# Nanobody recognition of a DUF1905 domain

A surface that mixes aromatic rings with charged groups poses a double problem: a binder must cover the rings without stranding nearby polar atoms away from water. The site on this DUF1905 domain-containing protein from Alphaproteobacteria is such a surface, with tryptophan and phenylalanine lying among glutamate and lysine.

Target sequence: MSYSFTGRLWRWQGEAPASWIFVTLPGDIAFEIKCQVADRRAWGSVAVEARIGATAWHTSLFPEKAAGSYLLPIKASVRKTENLGDGDEATIELTVKG

Starting nanobody (VHH): QVQLQESGGGLVQAGDSLRLSCAASGRTSGIYIMGWFRQAPGKEREFVAASFRGTYYADSVKGRFTISRNNAKNTVYLQMNSLKPEDTAVYYCVALALIYDEDGDPVRDYEYWGQGTQVTVSS

Numbering is sequential along each chain, without antibody conventions. All structures and outcomes here are computed predictions of binding, not measurements. Each variant is compared with the parent, the best design up to that point, and substitutions always refer to the binder.

1. I33L leaves predicted affinity about level. In the first binding loop, CDR1, leucine lies against target Trp43 as isoleucine does, so the two hydrophobic isomers appear interchangeable here. A salt bridge from binder Arg53 to target Glu64 disappears at no evident cost. The parent is kept.

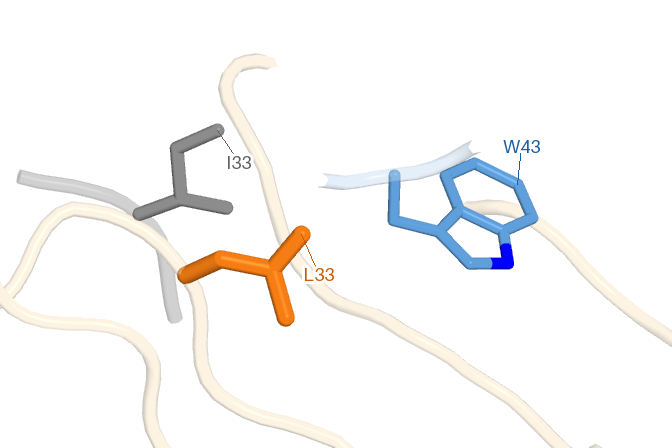
I33L beside target Trp43, with the old side chain in gray, the new in orange and target residues in blue. Each close-up shows one of several predicted models, with close polar atoms joined by dashes; the text counts only contacts that most of the models share.

2. Y32I, F52M and D101Y together give a poorer predicted binder. In the parent, Tyr32 of CDR1 rests on target Phe62, while Phe52 of CDR2 grazes target Pro63 and Glu64, and Asp101 of CDR3 grazes target Lys75. The variant cannot be placed reliably, so the loss has no structural explanation, and the parent stands.

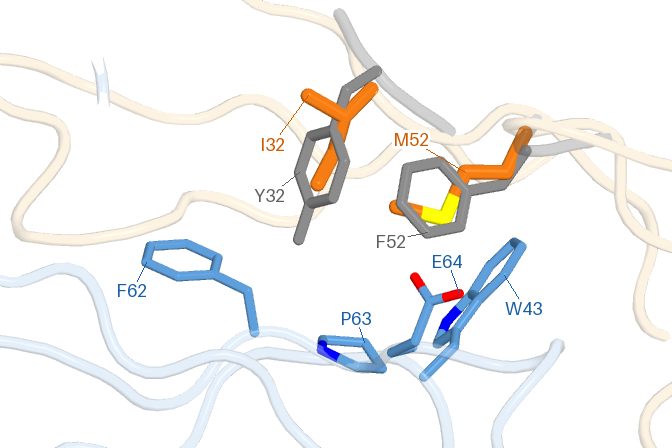
F52M and Y32I laid onto the parent's pose, with target Trp43, Phe62, Pro63 and Glu64.

3. With I33E, the modelled interaction gets stronger. The binder settles differently, and position 33 leaves target Trp43 to hydrogen-bond with the backbone of target Lys65 and Ala66. A carboxylate can accept bonds from backbone amides, as a hydrocarbon cannot, which plausibly anchors the new arrangement. Binder Tyr32 now meets target Trp12 and Leu71 and bonds to the Pro63 backbone, while binder Phe37 and Ala50 release Trp43. This variant becomes the parent.

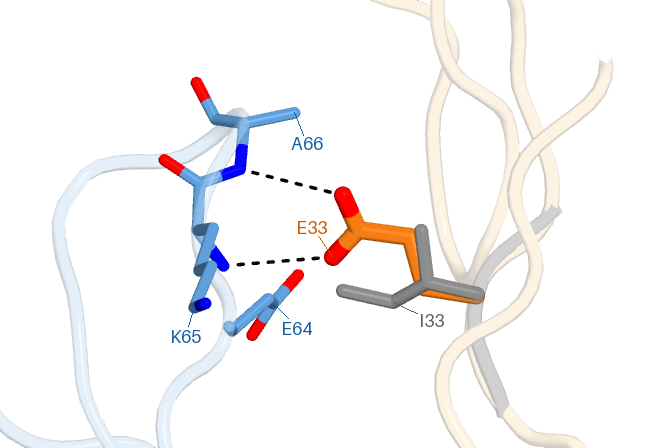
I33E with target Glu64, Lys65 and Ala66, the old binder laid onto the new pose.

4. G30F is disfavored by the calculation and is dropped. Gly30 in CDR1 forms a backbone-to-backbone hydrogen bond with target Glu15, whereas phenylalanine merely leans against that residue. Glycine probably permits a close approach or loop shape that a bulky side chain prevents.

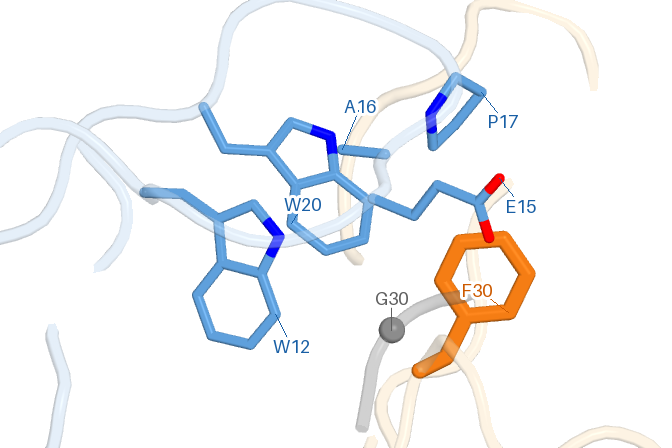
G30F among target Trp12, Glu15, Ala16, Pro17 and Trp20.

5. S29L, Y56F and E111K make little net difference to predicted affinity. Position 29 in CDR1 loses its faint contact with target Glu15 and Ala16, while the ring at 56 in CDR2 stays beside target Ala66. Charge reversal at 111 in CDR3 removes a salt bridge to target Lys65 and puts lysine against target Trp43, near the like charge of Arg41. The binder moves, regaining Trp43 contacts while its Tyr32 loses partners, so gains may offset losses. The parent is unchanged.

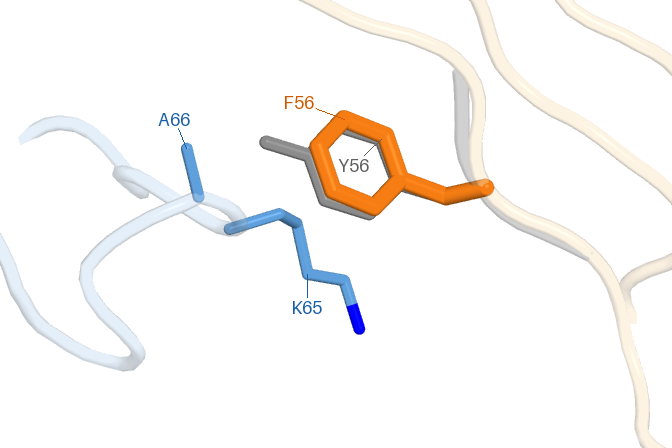
Y56F with target Lys65 and Ala66, the old binder laid onto the new pose.

6. Predicted affinity is lower with E33W, D109A and E111W. Trp33 hydrogen-bonds to target Glu64 but lacks the glutamate's bonds to the target backbone. Ala109 in CDR3 keeps contact with target Phe62 and loses a bond to the Ser45 backbone. Trp111 lies against target Trp43 and Lys65 in place of the salt bridge. Removing these carboxylates may cost more than the rings return, though no single substitution can be blamed. None is retained.

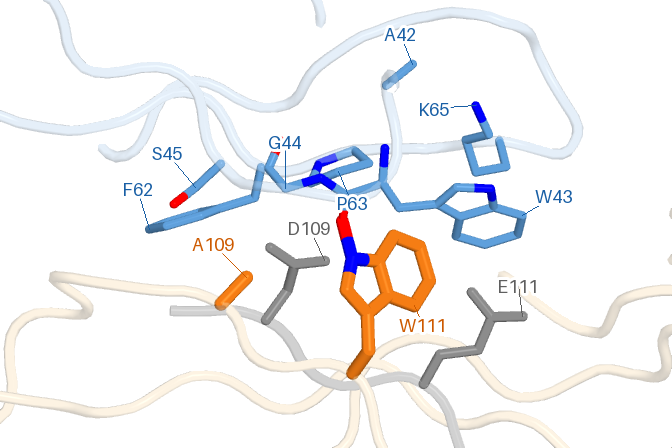
D109A and E111W near target Trp43, Ser45, Phe62, Pro63 and Lys65.

7. R53G is neither favored nor disfavored by the calculation. Arg53 in CDR2 lies against target Trp10 and hydrogen-bonds to Thr24, and glycine keeps neither contact. The binder repositions, with its Tyr32 returning to target Phe62 and its Glu33 and Phe37 meeting target Trp43. That alternative fit may mask the loss. The parent stays.

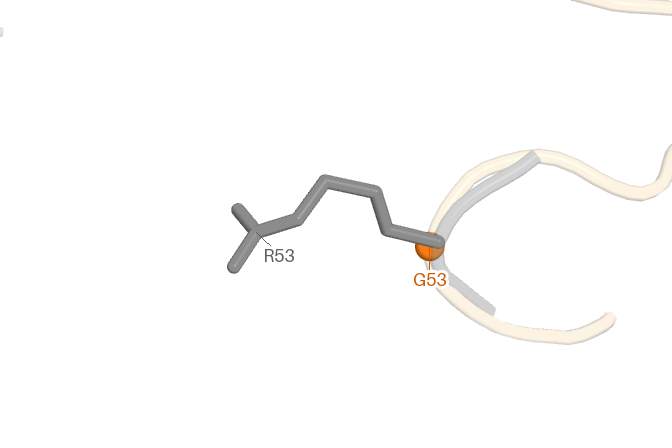
R53G, the old binder laid onto the new pose, with no target residue close enough to draw.

8. A50V, L96T and G104F yield a better predicted binder. Val50 in CDR2 extends alanine's contact with target Ala66 to Lys65, while Thr96 in CDR3 largely withdraws from Lys65. Phe104, also in CDR3, keeps the backbone hydrogen bond to target Trp20 and adds contact with Pro17, whose ring is a good partner for an aromatic face. Added nonpolar contact is a reasonable explanation, but the credit cannot be divided. All three substitutions pass into the new parent.

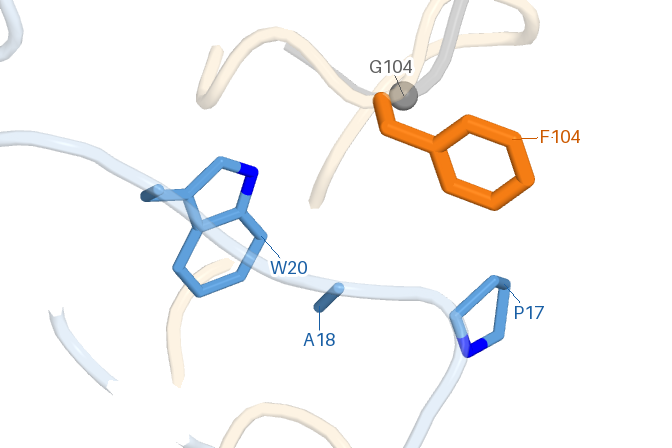
G104F with target Pro17, Ala18 and Trp20.

9. After D109G, the modelled interaction is about as strong as before. In this parent Asp109 simply rests against target Phe62, and glycine scarcely reaches it. An acid beside a nonpolar ring probably contributes little, and binder Phe104 meanwhile picks up target Ala18. The substitution is not adopted.

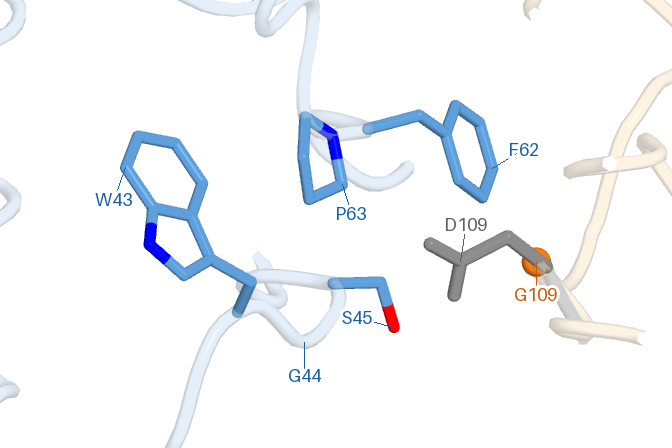
D109G near target Trp43, Ser45, Phe62 and Pro63.

10. Y100I gives a comparable predicted binder, and the parent remains. Both tyrosine and isoleucine at this CDR3 position lie against target Trp20. The indole seems content with a nonpolar neighbor, whether aromatic or aliphatic.

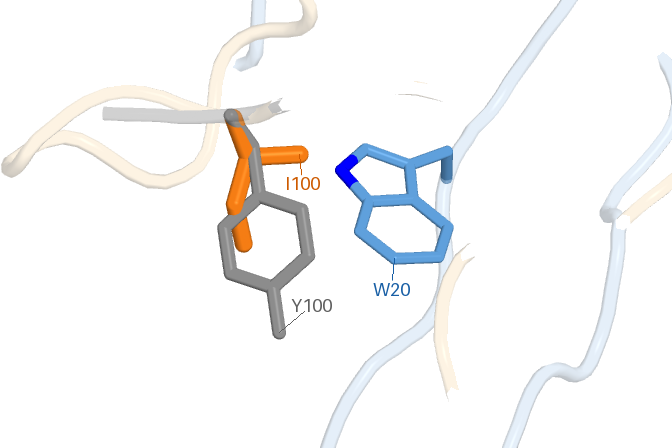
Y100I beside target Trp20.

11. With V50P, F52L and Y56F, predicted affinity is much lower. All three CDR2 positions disengage: Val50 from target Lys65 and Ala66, Phe52 from Trp10, Trp12, Glu64 and Leu71, and Tyr56 from Ala66. The binder slides toward target Trp43. Proline may distort the backbone, and leucine may underfill the space the phenyl ring occupies, but these effects cannot be separated. The variant is discarded.

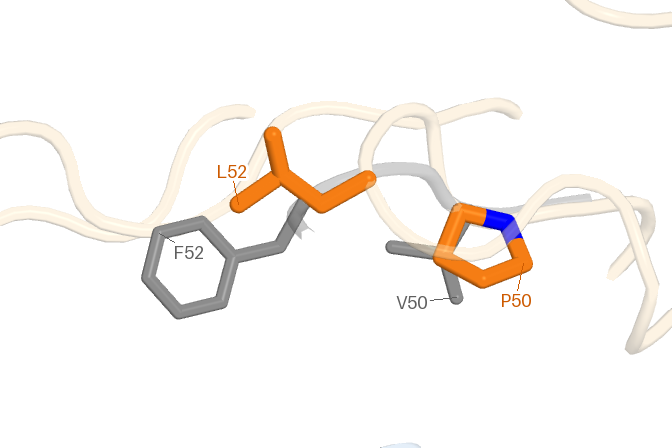
F52L and V50P, the old binder laid onto the new pose, with no target residue close enough to draw.

12. G30T, I31N and Y100R are strongly disfavored by the calculation. In the parent, Gly30 and Ile31 of CDR1 skim target Trp12, and Gly30 and Tyr100 adjoin target Trp20. Polar groups may suit this aromatic surface poorly, or the loop may need its glycine. No dependable complex emerges to distinguish these ideas, and the parent is kept.

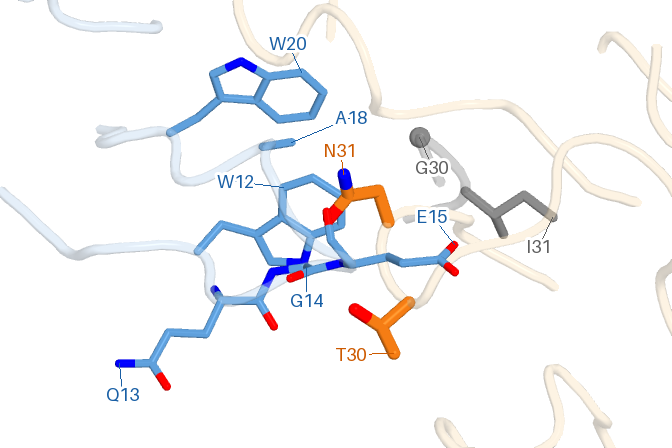
G30T and I31N laid onto the parent's pose, near target Trp12, Glu15 and Trp20.

13. E33I makes the modelled interaction much weaker. Glu33 bonds to the backbone of target Lys65 and Ala66 and forms a salt bridge with Lys65, whereas isoleucine only brushes target Pro63. The binder is displaced, and its Tyr32 loses hold of Pro63. This isolated reversal supports the inference that the carboxylate organizes the surrounding interface. Glutamate stays.

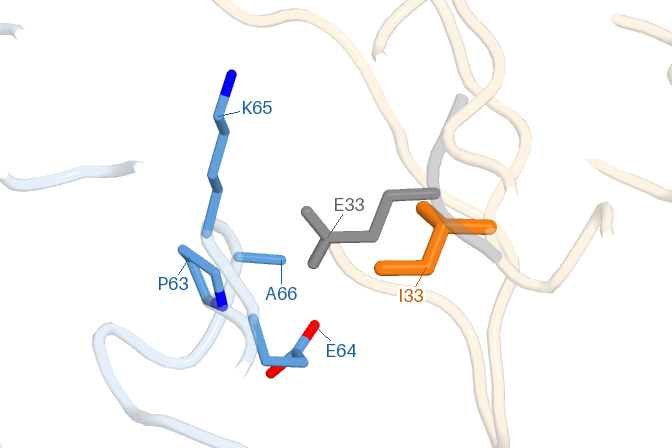
E33I with target Pro63, Glu64, Lys65 and Ala66.

14. R53I leaves predicted affinity essentially unchanged. Isoleucine preserves the contact with target Trp10 and gives up the hydrogen bond to Thr24, while binder Gly30 regains its backbone bond to target Glu15. As with glycine at 53, the arginine's charge and hydrogen bond appear dispensable. The parent carries on.

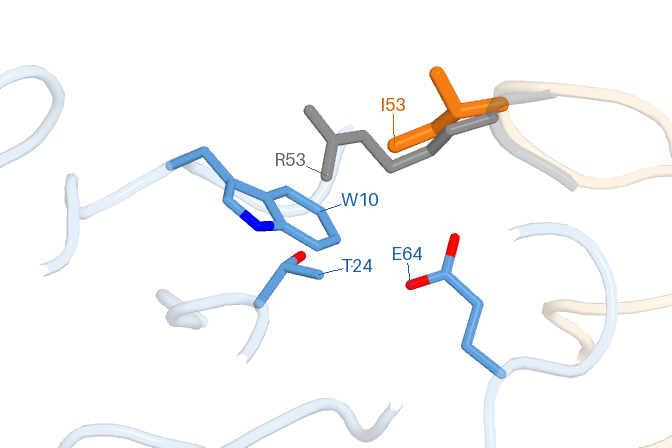
R53I with target Trp10, Thr24 and Glu64.

15. R53W produces a far poorer predicted binder and is set aside. The arginine's contacts with target Trp10 and Thr24 give way to a complex too uncertain to interpret. Since glycine and isoleucine are tolerated, the bulk of a rigid indole is a likelier cause than the missing arginine.

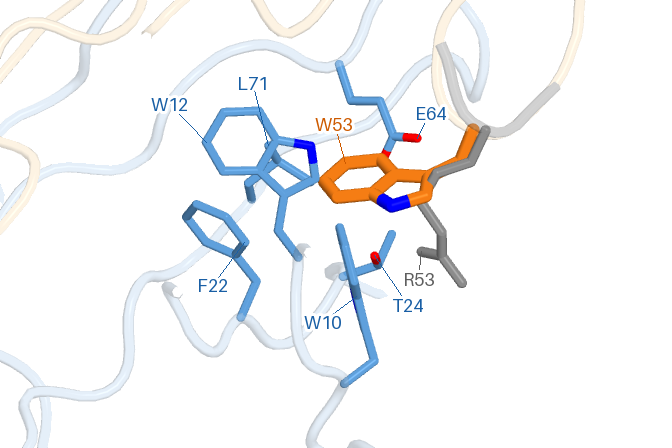
R53W laid onto the parent's pose, among target Trp10, Trp12, Phe22, Thr24, Glu64 and Leu71.

16. The modelled interaction gets weaker with F52Y. Phe52 nestles among target Trp10, Trp12, Leu71 and Glu64. Tyrosine gains a hydrogen bond to Glu64 but loses the hydrophobic partners. The hydroxyl probably keeps the ring from seating in that cluster, and the new bond does not make up the difference. Phenylalanine is retained.

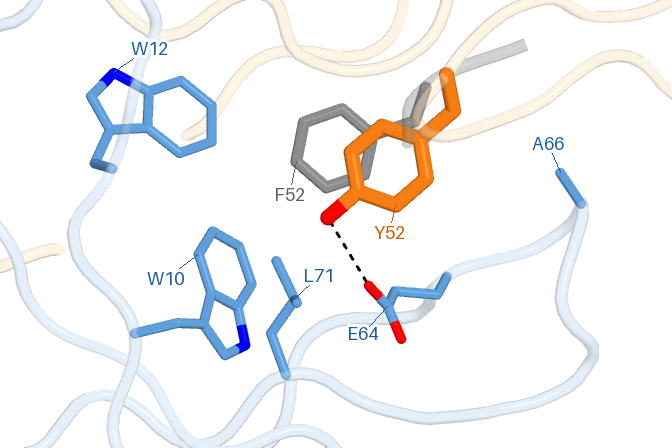
F52Y with target Trp10, Trp12, Glu64, Ala66 and Leu71.

17. Y56A is favored by the calculation and becomes the parent. Alanine touches target Ala66 just as tyrosine does, so the contacts do not explain the gain. Possibly a methyl group suffices against this small helical residue and is easier to accommodate than a ring.

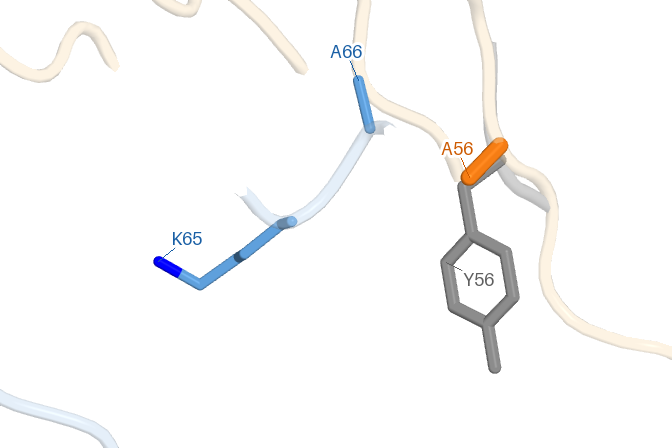
Y56A beside target Lys65 and Ala66.

18. G54T has no clear effect on predicted affinity. Threonine turns a glancing CDR2 contact with target Ala66 into a fuller one, but the added contact seems worth little. The parent is kept.

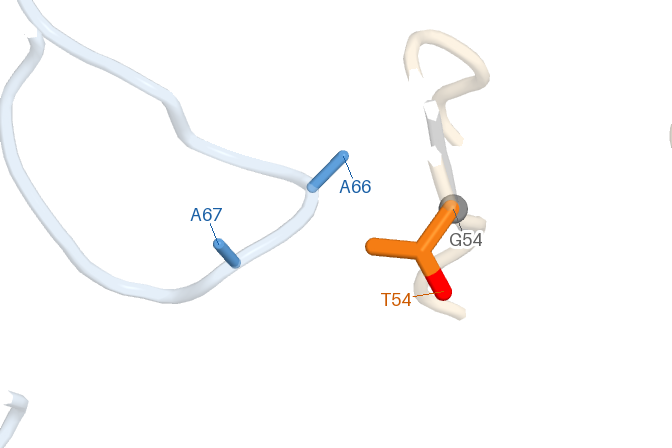
G54T beside target Ala66 and Ala67.

The best design overall is variant 17, which carries I33E, A50V, Y56A, L96T and G104F. It is a far better predicted binder than the starting nanobody, and its interface is modelled with confidence.

Final sequence: QVQLQESGGGLVQAGDSLRLSCAASGRTSGIYEMGWFRQAPGKEREFVAVSFRGTAYADSVKGRFTISRNNAKNTVYLQMNSLKPEDTAVYYCVATALIYDEDFDPVRDYEYWGQGTQVTVSS

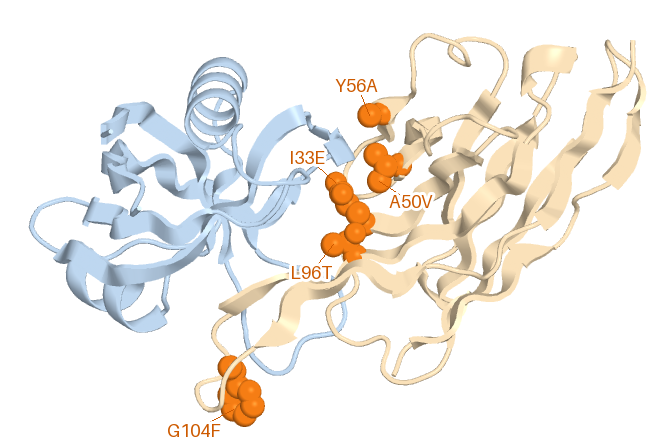
The final complex, with the target pale blue, the binder pale orange and side chains that differ from the start as orange spheres.

The predictions favor a polar anchor flanked by fitted nonpolar contacts. The anchor is binder Glu33, bonded to the backbone of target Lys65 and Ala66. Beside it, the plain phenyl ring of binder Phe52 fills the cluster of target Trp10, Trp12 and Leu71, and binder Tyr32 covers target Trp12, Pro63 and Leu71. Small side chains suit the approach to target Ala66: alanine at binder position 56 and, tested only in combination, valine at 50.

In CDR3, binder Leu98, Tyr100, Phe104 and Pro106 cover the target surface around Pro17, Trp20 and Phe62, with isoleucine an acceptable alternative at 100. Binder Asp105 and Glu111 pair with target Lys75 and Lys65, though neither is tested alone. Binder positions 53, 54 and 109 allow some latitude. The calculations advise against replacing Gly30 with a bulky residue, putting a hydrophobic side chain at 33, adding a hydroxyl at 52 or placing tryptophan at 53.